Mutating a nanobody against a HicB family antitoxin

The starting design is a 120-residue nanobody that sits with all three of its binding loops against a type II toxin-antitoxin system HicB family antitoxin from Sphingomonadales. All structures and binding changes described here are computed, not measured.

Target sequence: MLSYALRLSGRYDGMVIATIPDVPEARAIGRDDQEACEQALCALEAVLETYQAEGRAFPEPRATGSLTVTTTKYVTLAEA

Starting nanobody sequence: QVQLQESGGGLVQAGGSLRLSCAASGSFSGIFLMGWYRQAPGKEREQVAGIFSRGSIDYADSVKGRFTISRDNDTVYLQMNSLKPEDTAVYYCAADLPGPGNGRILTRYWGQGTQVTVSS

Predicted structure:
């Protein structure tokens, strides 16, 4: 399992934006917090797939917070 | 593919004004978010302002009251007033478009940047 801190915006125009500070390419939206979190997981996995295809190390999970997004698709790597 | 073409940068004295423009071109159905970022030498790139497709706007605290973002279709503008030397940076346009999946995952495109230099 691999986990990163997740940030949710306030609700504007009915949408919540989810961002992952340590994986800034992973950006998603949802109509509520639950959808935004679900879509953030999909965005994270899509971005990490490109890292893997390019042979890049995954970003270190340096940011902290009350919310996290966790993927089970990848073996957890030792942090640098 | 989306291309972002920036214009309007330059050299200006402190207290002056500049207007940046960024036009999106290419094949796309819509742009969820357009905005401006800046990067000063030796610093990380930071958000300056963003405008969403339905008109919601977000500004960095450091520019509130001085900068105004606006959008006309696929062109975004940044009116920069009361410029300070601290505003000196390369300004980048960014656009977030629906990417793979159900349109909830965004792909970000970047412009090449335009230099803004504010002399004291």
């Amino acid at each position: 399992m691999l986990s990163y801190a997740l940030r949710l915006s306030g609700r504007y125009d009915g949408m919540v934006i989810a961002t992952i500070p340590d994986v800034p390419e992973a950006r998603a939206i949802g109509r509520d917090d639950q959808e935004a979190c679900e879509q953030a997981l999909c965005a994270l996995e899509a971005v990490l797939e490109t890292y893997q295809a390019e042979g890049r190390a995954f970003p270190e999970p340096r940011a902290t917070g009350s919310l996290t997004v966790t993927t089970t698709k990848y073996v957890t790597l030792a942090e640098a | 593919q989306v291309q972002l073409q920036e214009s309007g940068g330059g050299l200006v004295q402190a207290g002056g004004s500049l207007r940046l423009s960024c036009a999106a071109s290419g094949s796309f159905s819509g742009i969820f978010l357009m905005g401006w970022y800046r990067q000063a030498p030796g610093k990380e790139r930071e958000q300056v302002a963003g405008i969403f497709s339905r008109g919601s706007i977000d500004y960095a605290d450091s520019v509130k009251g001085r900068f105004t973002i606006s959008r006309d279709n696929d062109t975004v503008y940044l009116q920069m007033n009361s410029l300070k030397p601290e505003d000196t940076a390369v300004y980048y346009c960014a656009a977030d478009l629906p990417g793979p999946g159900n349109g909830r995952i965004l792909t970000r495109y970047w412009g090449q940047g335009t230099q803004v230099t504010v002399s004291s």

Residues are numbered sequentially along each chain, not by an antibody convention. The binder's CDR3 loop runs along a target strand, with backbone hydrogen bonds from R104 to target I29 and from L106 to target R27. Binder D96 and R104 form salt bridges with target R27 and E35, respectively, and binder R108 lies against target R27. On the neighboring target helix, Q39 hydrogen-bonds to binder N102, while C42 and A43 meet binder I105. In CDR1, F32 rests on target I29. In CDR2, F52 covers target I17, and R54 and S56 hydrogen-bond to target D13.

Each candidate is made from, and compared with, the best design so far, called the reference.

D96P is a large predicted loss for binding. Proline removes the negative charge that pairs with target R27 and also restricts the backbone at the base of CDR3. Either effect could explain why the candidate cannot be placed reliably on the target.

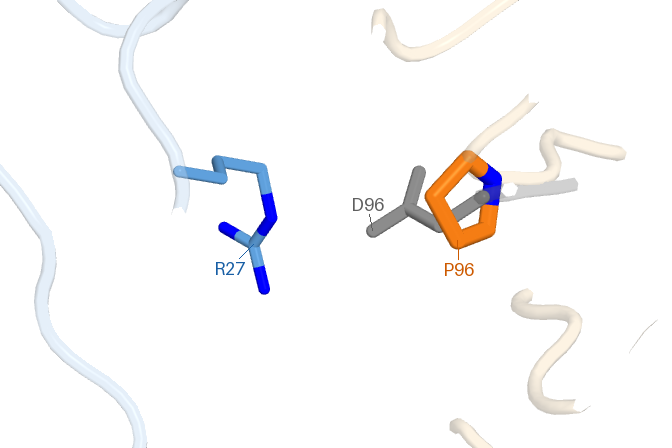
D96P near target R27, laid onto the reference pose, with the old side chain gray, the new one orange and the target blue. In every panel, a dashed line is a polar contact in that particular model; some don't hold up in repeat predictions, and the text doesn't count them.

Put simply, F52N is predicted to make this binder stick far less tightly. The phenyl ring makes a hydrophobic contact with target I17, which a short, polar amide probably cannot replace. No dependable bound arrangement emerges.

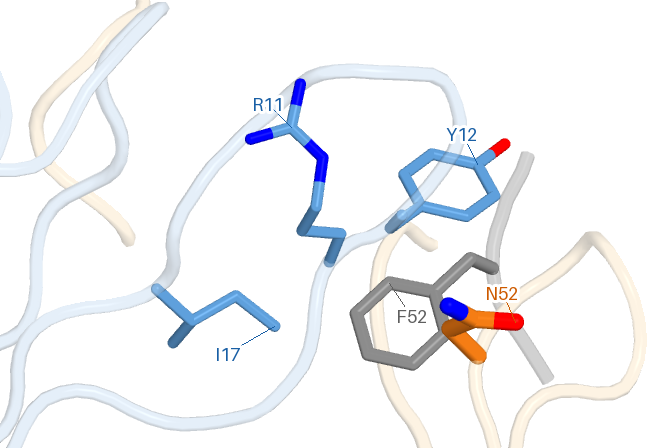
F52N with target R11, Y12 and I17.

The next candidate combines N102Y and I105D, and it is modelled as a much looser binder than the reference, with no clear placement. In the reference, N102 hydrogen-bonds to target Q39 and I105 rests on target C42 and A43. A charge on that nonpolar patch is plausibly costly, but the bulky tyrosine may also contribute.

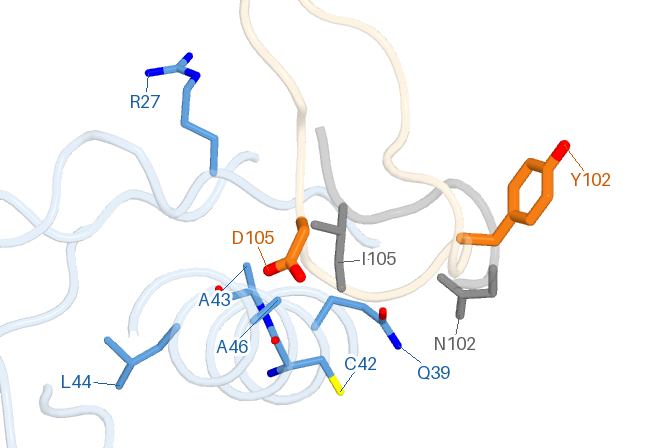
N102Y and I105D laid onto the reference pose, near target Q39, C42 and A43.

S56N is a large loss in computed binding. Serine hydrogen-bonds to target D13, and although asparagine can also donate hydrogen bonds, the candidate has no well-defined binding mode. Side-chain length and geometry seem to matter here as well as polarity.

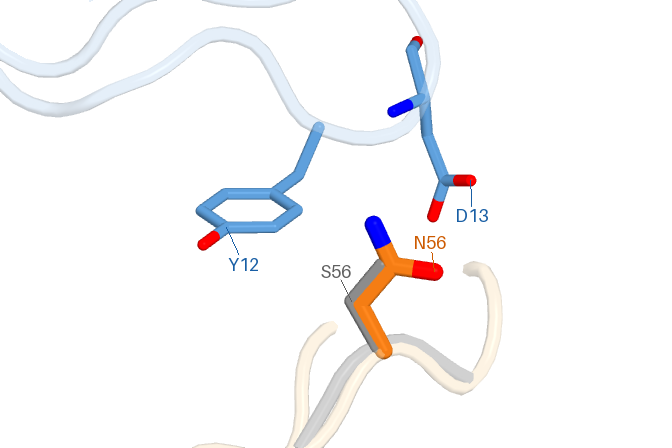
S56N laid onto the reference pose, beside target Y12 and D13.

F52W is expected to make the binder hold the target far less tightly. Tryptophan is aromatic like the phenylalanine that covers target I17, yet no reliable complex results. Together with F52N, this suggests a site that is selective for both size and hydrophobicity.

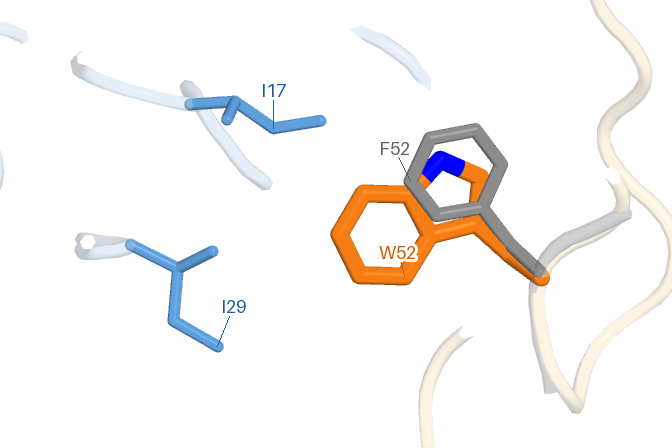
F52W laid onto the reference pose, near target I17 and I29.

With L33V, F52G, I105L and L106E together, the result is a looser predicted binder than the reference. The nanobody shifts: G52 only grazes target Y12 and D13, while binder V33 and Q47 reach target Y12. CDR3 slips by one residue, so that G103 and L105 take over the backbone pairing with target I29 and R27, although E106 still hydrogen-bonds to the latter. Binder R104 loses its salt bridge to target E35. The new contacts apparently do not repay the lost ones.

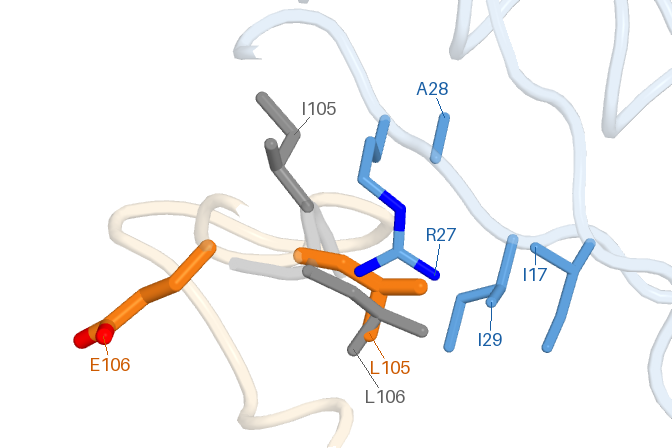
I105L and L106E near target I17, R27 and I29, with the old binder laid onto the new pose.

G101R is a predicted gain for binding. Neither glycine nor arginine makes a lasting contact with the target here, so the contacts do not explain the result. This candidate replaces the starting design as the reference.

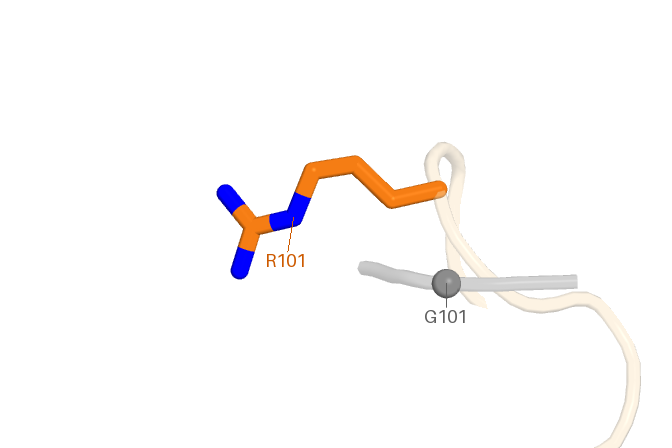
G101R, with no target residue close enough to be drawn.

In short, R104F is predicted to leave the binder sticking about as before. Phenylalanine keeps the backbone bond to target I29 and the packing against target M15, I29, E35 and Q39. It gives up the salt bridge to target E35 but also removes a positive charge near target R31, and these effects may cancel. The reference keeps R104.

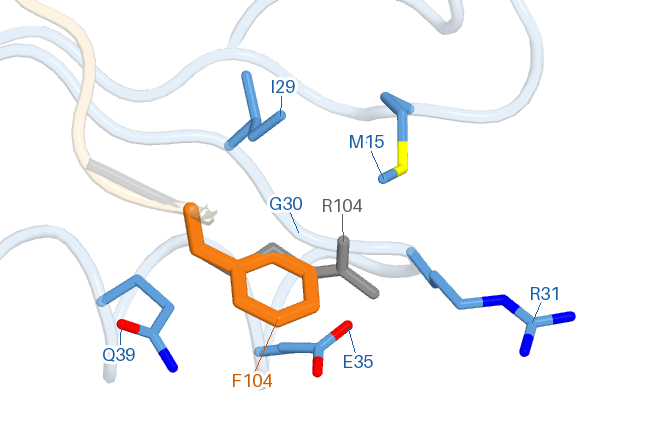
R104F among target M15, I29, R31, E35 and Q39.

Pairing S56R with I105L gives a much looser binder in the model, without a trustworthy placement. S56 normally fits against target Y12 and hydrogen-bonds to target D13, where arginine may be too long. Leucine also alters the shape offered to target C42 and A43, so the cause cannot be assigned to one mutation.

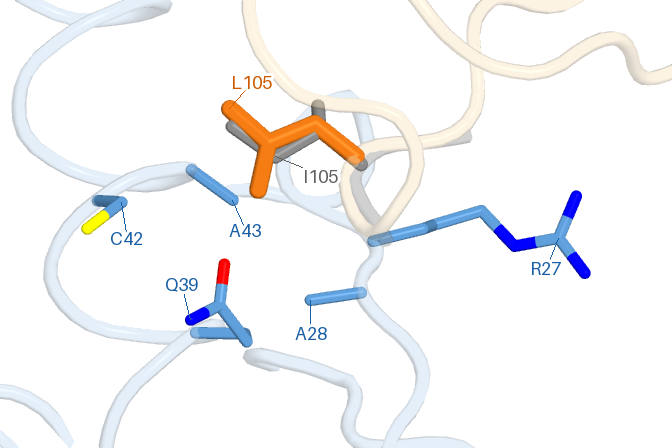
I105L near target Q39, C42 and A43.

N102V is a large predicted loss for binding. Valine has no side-chain group to replace the hydrogen bond to target Q39, and the binder's position becomes uncertain. This single mutation suggests that the amide matters, in keeping with the earlier candidate containing N102Y.

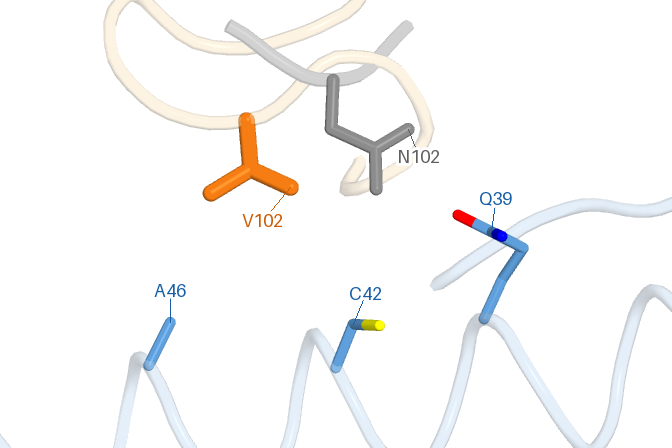
N102V with target Q39, C42 and A46.

Taken together, R54K, D58S, P98K and R104Y are predicted to make this binder stick more tightly. K54 preserves the contacts with target D13, S58 stays against target Y12 without the former hydrogen bond, and K98 just brushes target I29. Y104 keeps the backbone pairing and loses the salt bridge to target E35, but it hydrogen-bonds to target R31, where arginine placed a like charge. That exchange may help, although no candidate isolates it. All four mutations pass into the reference.

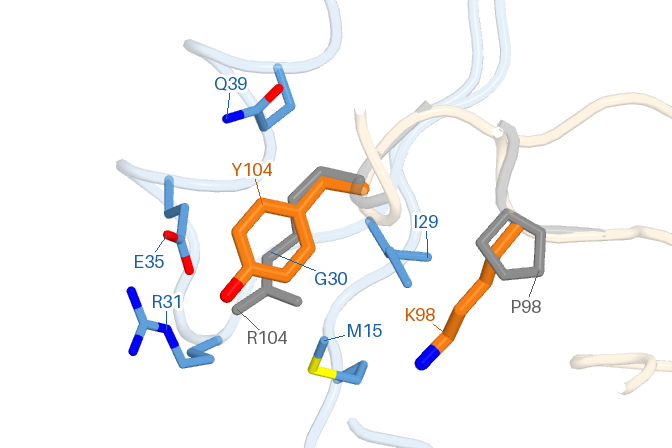
R104Y and P98K near target I29, R31, E35 and Q39.

The candidate carrying F32D, S56T, S58Y and Y104A is computed to be far looser than the reference, and it has no reliable pose. F32D puts a charge where a ring covered target M15, I17 and I29, and Y104A removes the ring lying against target I29, E35 and Q39. The other two add bulk beside target Y12. Any of these could be harmful.

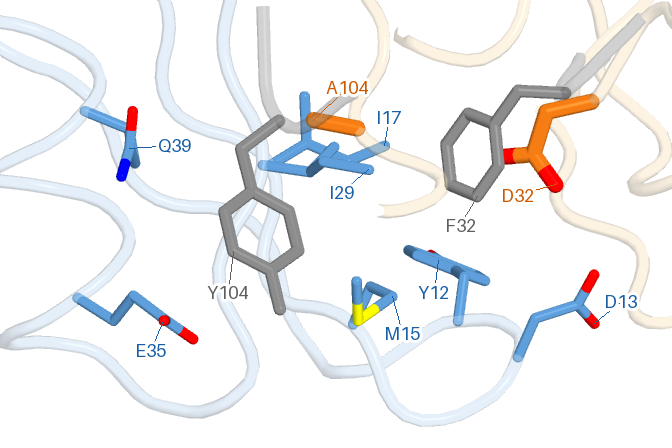
Y104A and F32D laid onto the reference pose, near target M15, I17, I29 and E35.

G55A is a large loss in modelled binding. Glycine only skims target D13, and alanine makes no steady contact, but the effect spreads: binder F52 leaves target I17, and binder S53 and K54 lose their backbone hydrogen bonds to target D13. Glycine probably permits a CDR2 turn that even a methyl group disturbs.

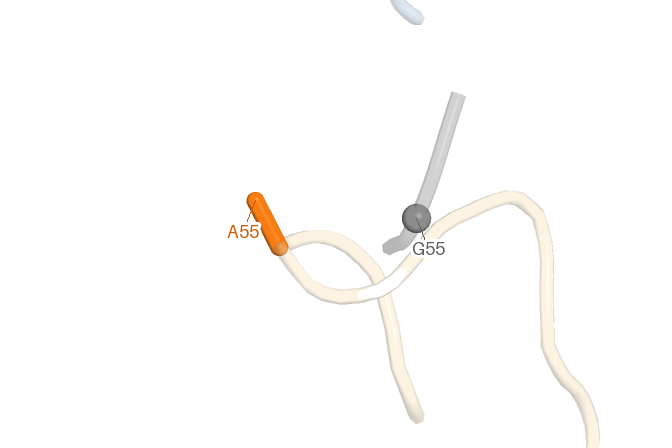
G55A, with the old binder laid onto the new pose and no target residue close enough to be drawn.

Put simply, L106Y is expected to make the binder stick far less tightly. Leucine pairs its backbone with target R27 and fits its side chain against target R27 and I29. The candidate cannot be positioned with confidence, perhaps because the larger ring crowds this strand pairing.

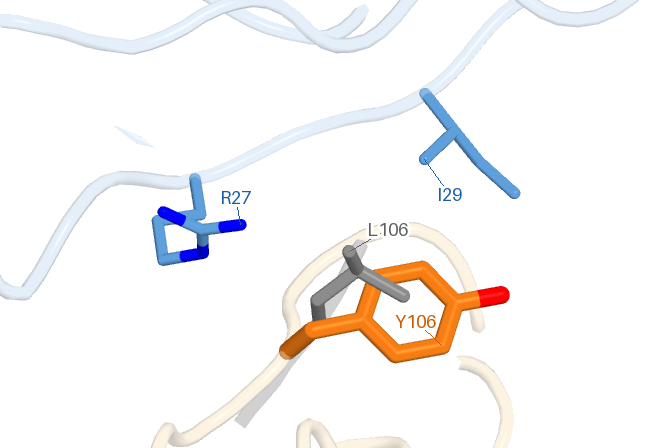
L106Y beside target R27 and I29.

When I105V and R108Y are evaluated together, the predicted result is a much looser binder with no settled placement. Valine shortens the side chain that reaches target C42 and A43, while tyrosine replaces a positive charge beside target R27 with a rigid ring. Any relief of repulsion seems outweighed by poorer fit at one or both sites.

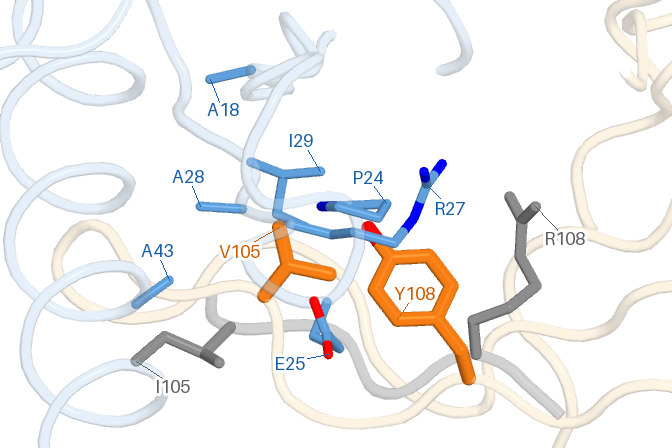
R108Y and I105V laid onto the reference pose, near target E25, R27 and A43.

G55R with D96T is a large predicted loss, again without a dependable complex. The pair removes both the glycine next to target D13 and the salt bridge to target R27. Each position has already proved sensitive alone, so both may contribute.

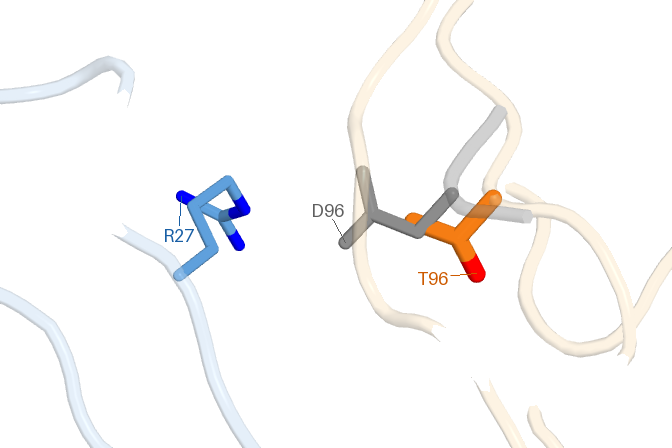
D96T laid onto the reference pose, beside target R27.

K54R and G55W together make the modelled binder hold far less tightly. Neither new residue keeps a steady target contact, binder S53 loses its bond to target D13, and binder F32 and F52 leave target I17. Binder L33 meets target Y12 and I17 instead. Since earlier references accommodate R54, replacing the glycine is the likelier cause.

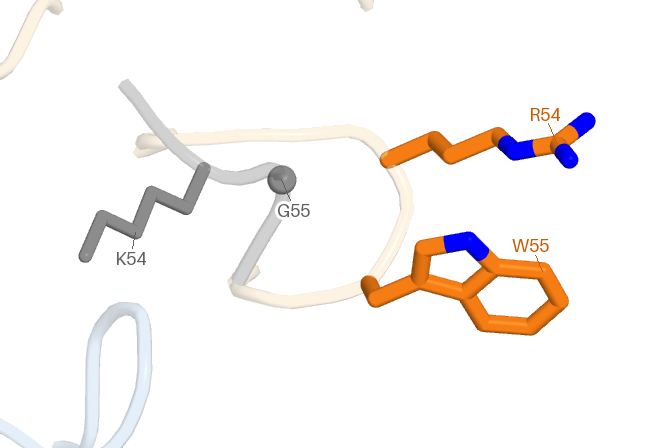
K54R and G55W, with the old binder laid onto the new pose and no target residue close enough to be drawn.

Combining G99N and R108Q yields a tighter predicted binder than the reference. Position 99 has no steady target contact before or after. Q108 still lies against target R27 but no longer brings a like charge, so reduced repulsion is a reasonable explanation, although a contribution from N99 cannot be excluded. Both mutations are kept.

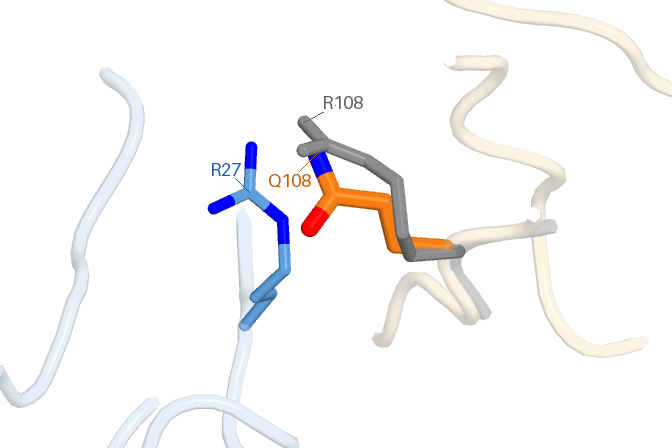
R108Q beside target R27.

This last candidate is the best overall. It carries R54K, D58S, P98K, G99N, G101R, R104Y and R108Q, has a confidently modelled interface, and is predicted to bind far better than the starting design.

Final nanobody sequence: QVQLQESGGGLVQAGGSLRLSCAASGSFSGIFLMGWYRQAPGKEREQVAGIFSKGSISYADSVKGRFTISRDNDTVYLQMNSLKPEDTAVYYCAADLKNPRNGYILTQYWGQGTQVTVSS

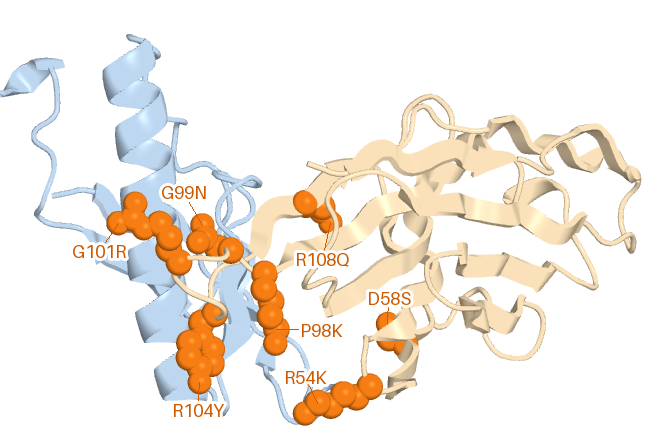
The final complex, with the target pale blue, the binder pale orange and the side chains that differ from the start as orange spheres.

For this target, the predictions favor a binder whose positions 104 and 106 pair through their backbones with target I29 and R27. Around that pairing they favor closely fitted hydrophobic side chains: binder F32, F52 and L106 over the surface formed by target M15, I17 and I29, and binder I105 against target C42 and A43. The evidence for F32 and I105 is less direct, since neither is mutated alone. The preferred polar residues are D96 opposite target R27, N102 opposite target Q39, and the small S56 at target D13, with binder G55 apparently shaping the turn that grips this aspartate.

Near the target's arginines, the predictions are compatible with neutral side chains. An aromatic ring is accommodated at binder position 104, and tyrosine there and glutamine at 108 each belong to an improved combination. Arginine at binder position 101 is favored for reasons the contacts do not reveal. The changes to avoid, by the same predictions, are any side chain at binder position 55, added bulk at 52, 56 or 106, polar or charged replacements in the hydrophobic contacts, and loss of the acid at 96 or the amide at 102.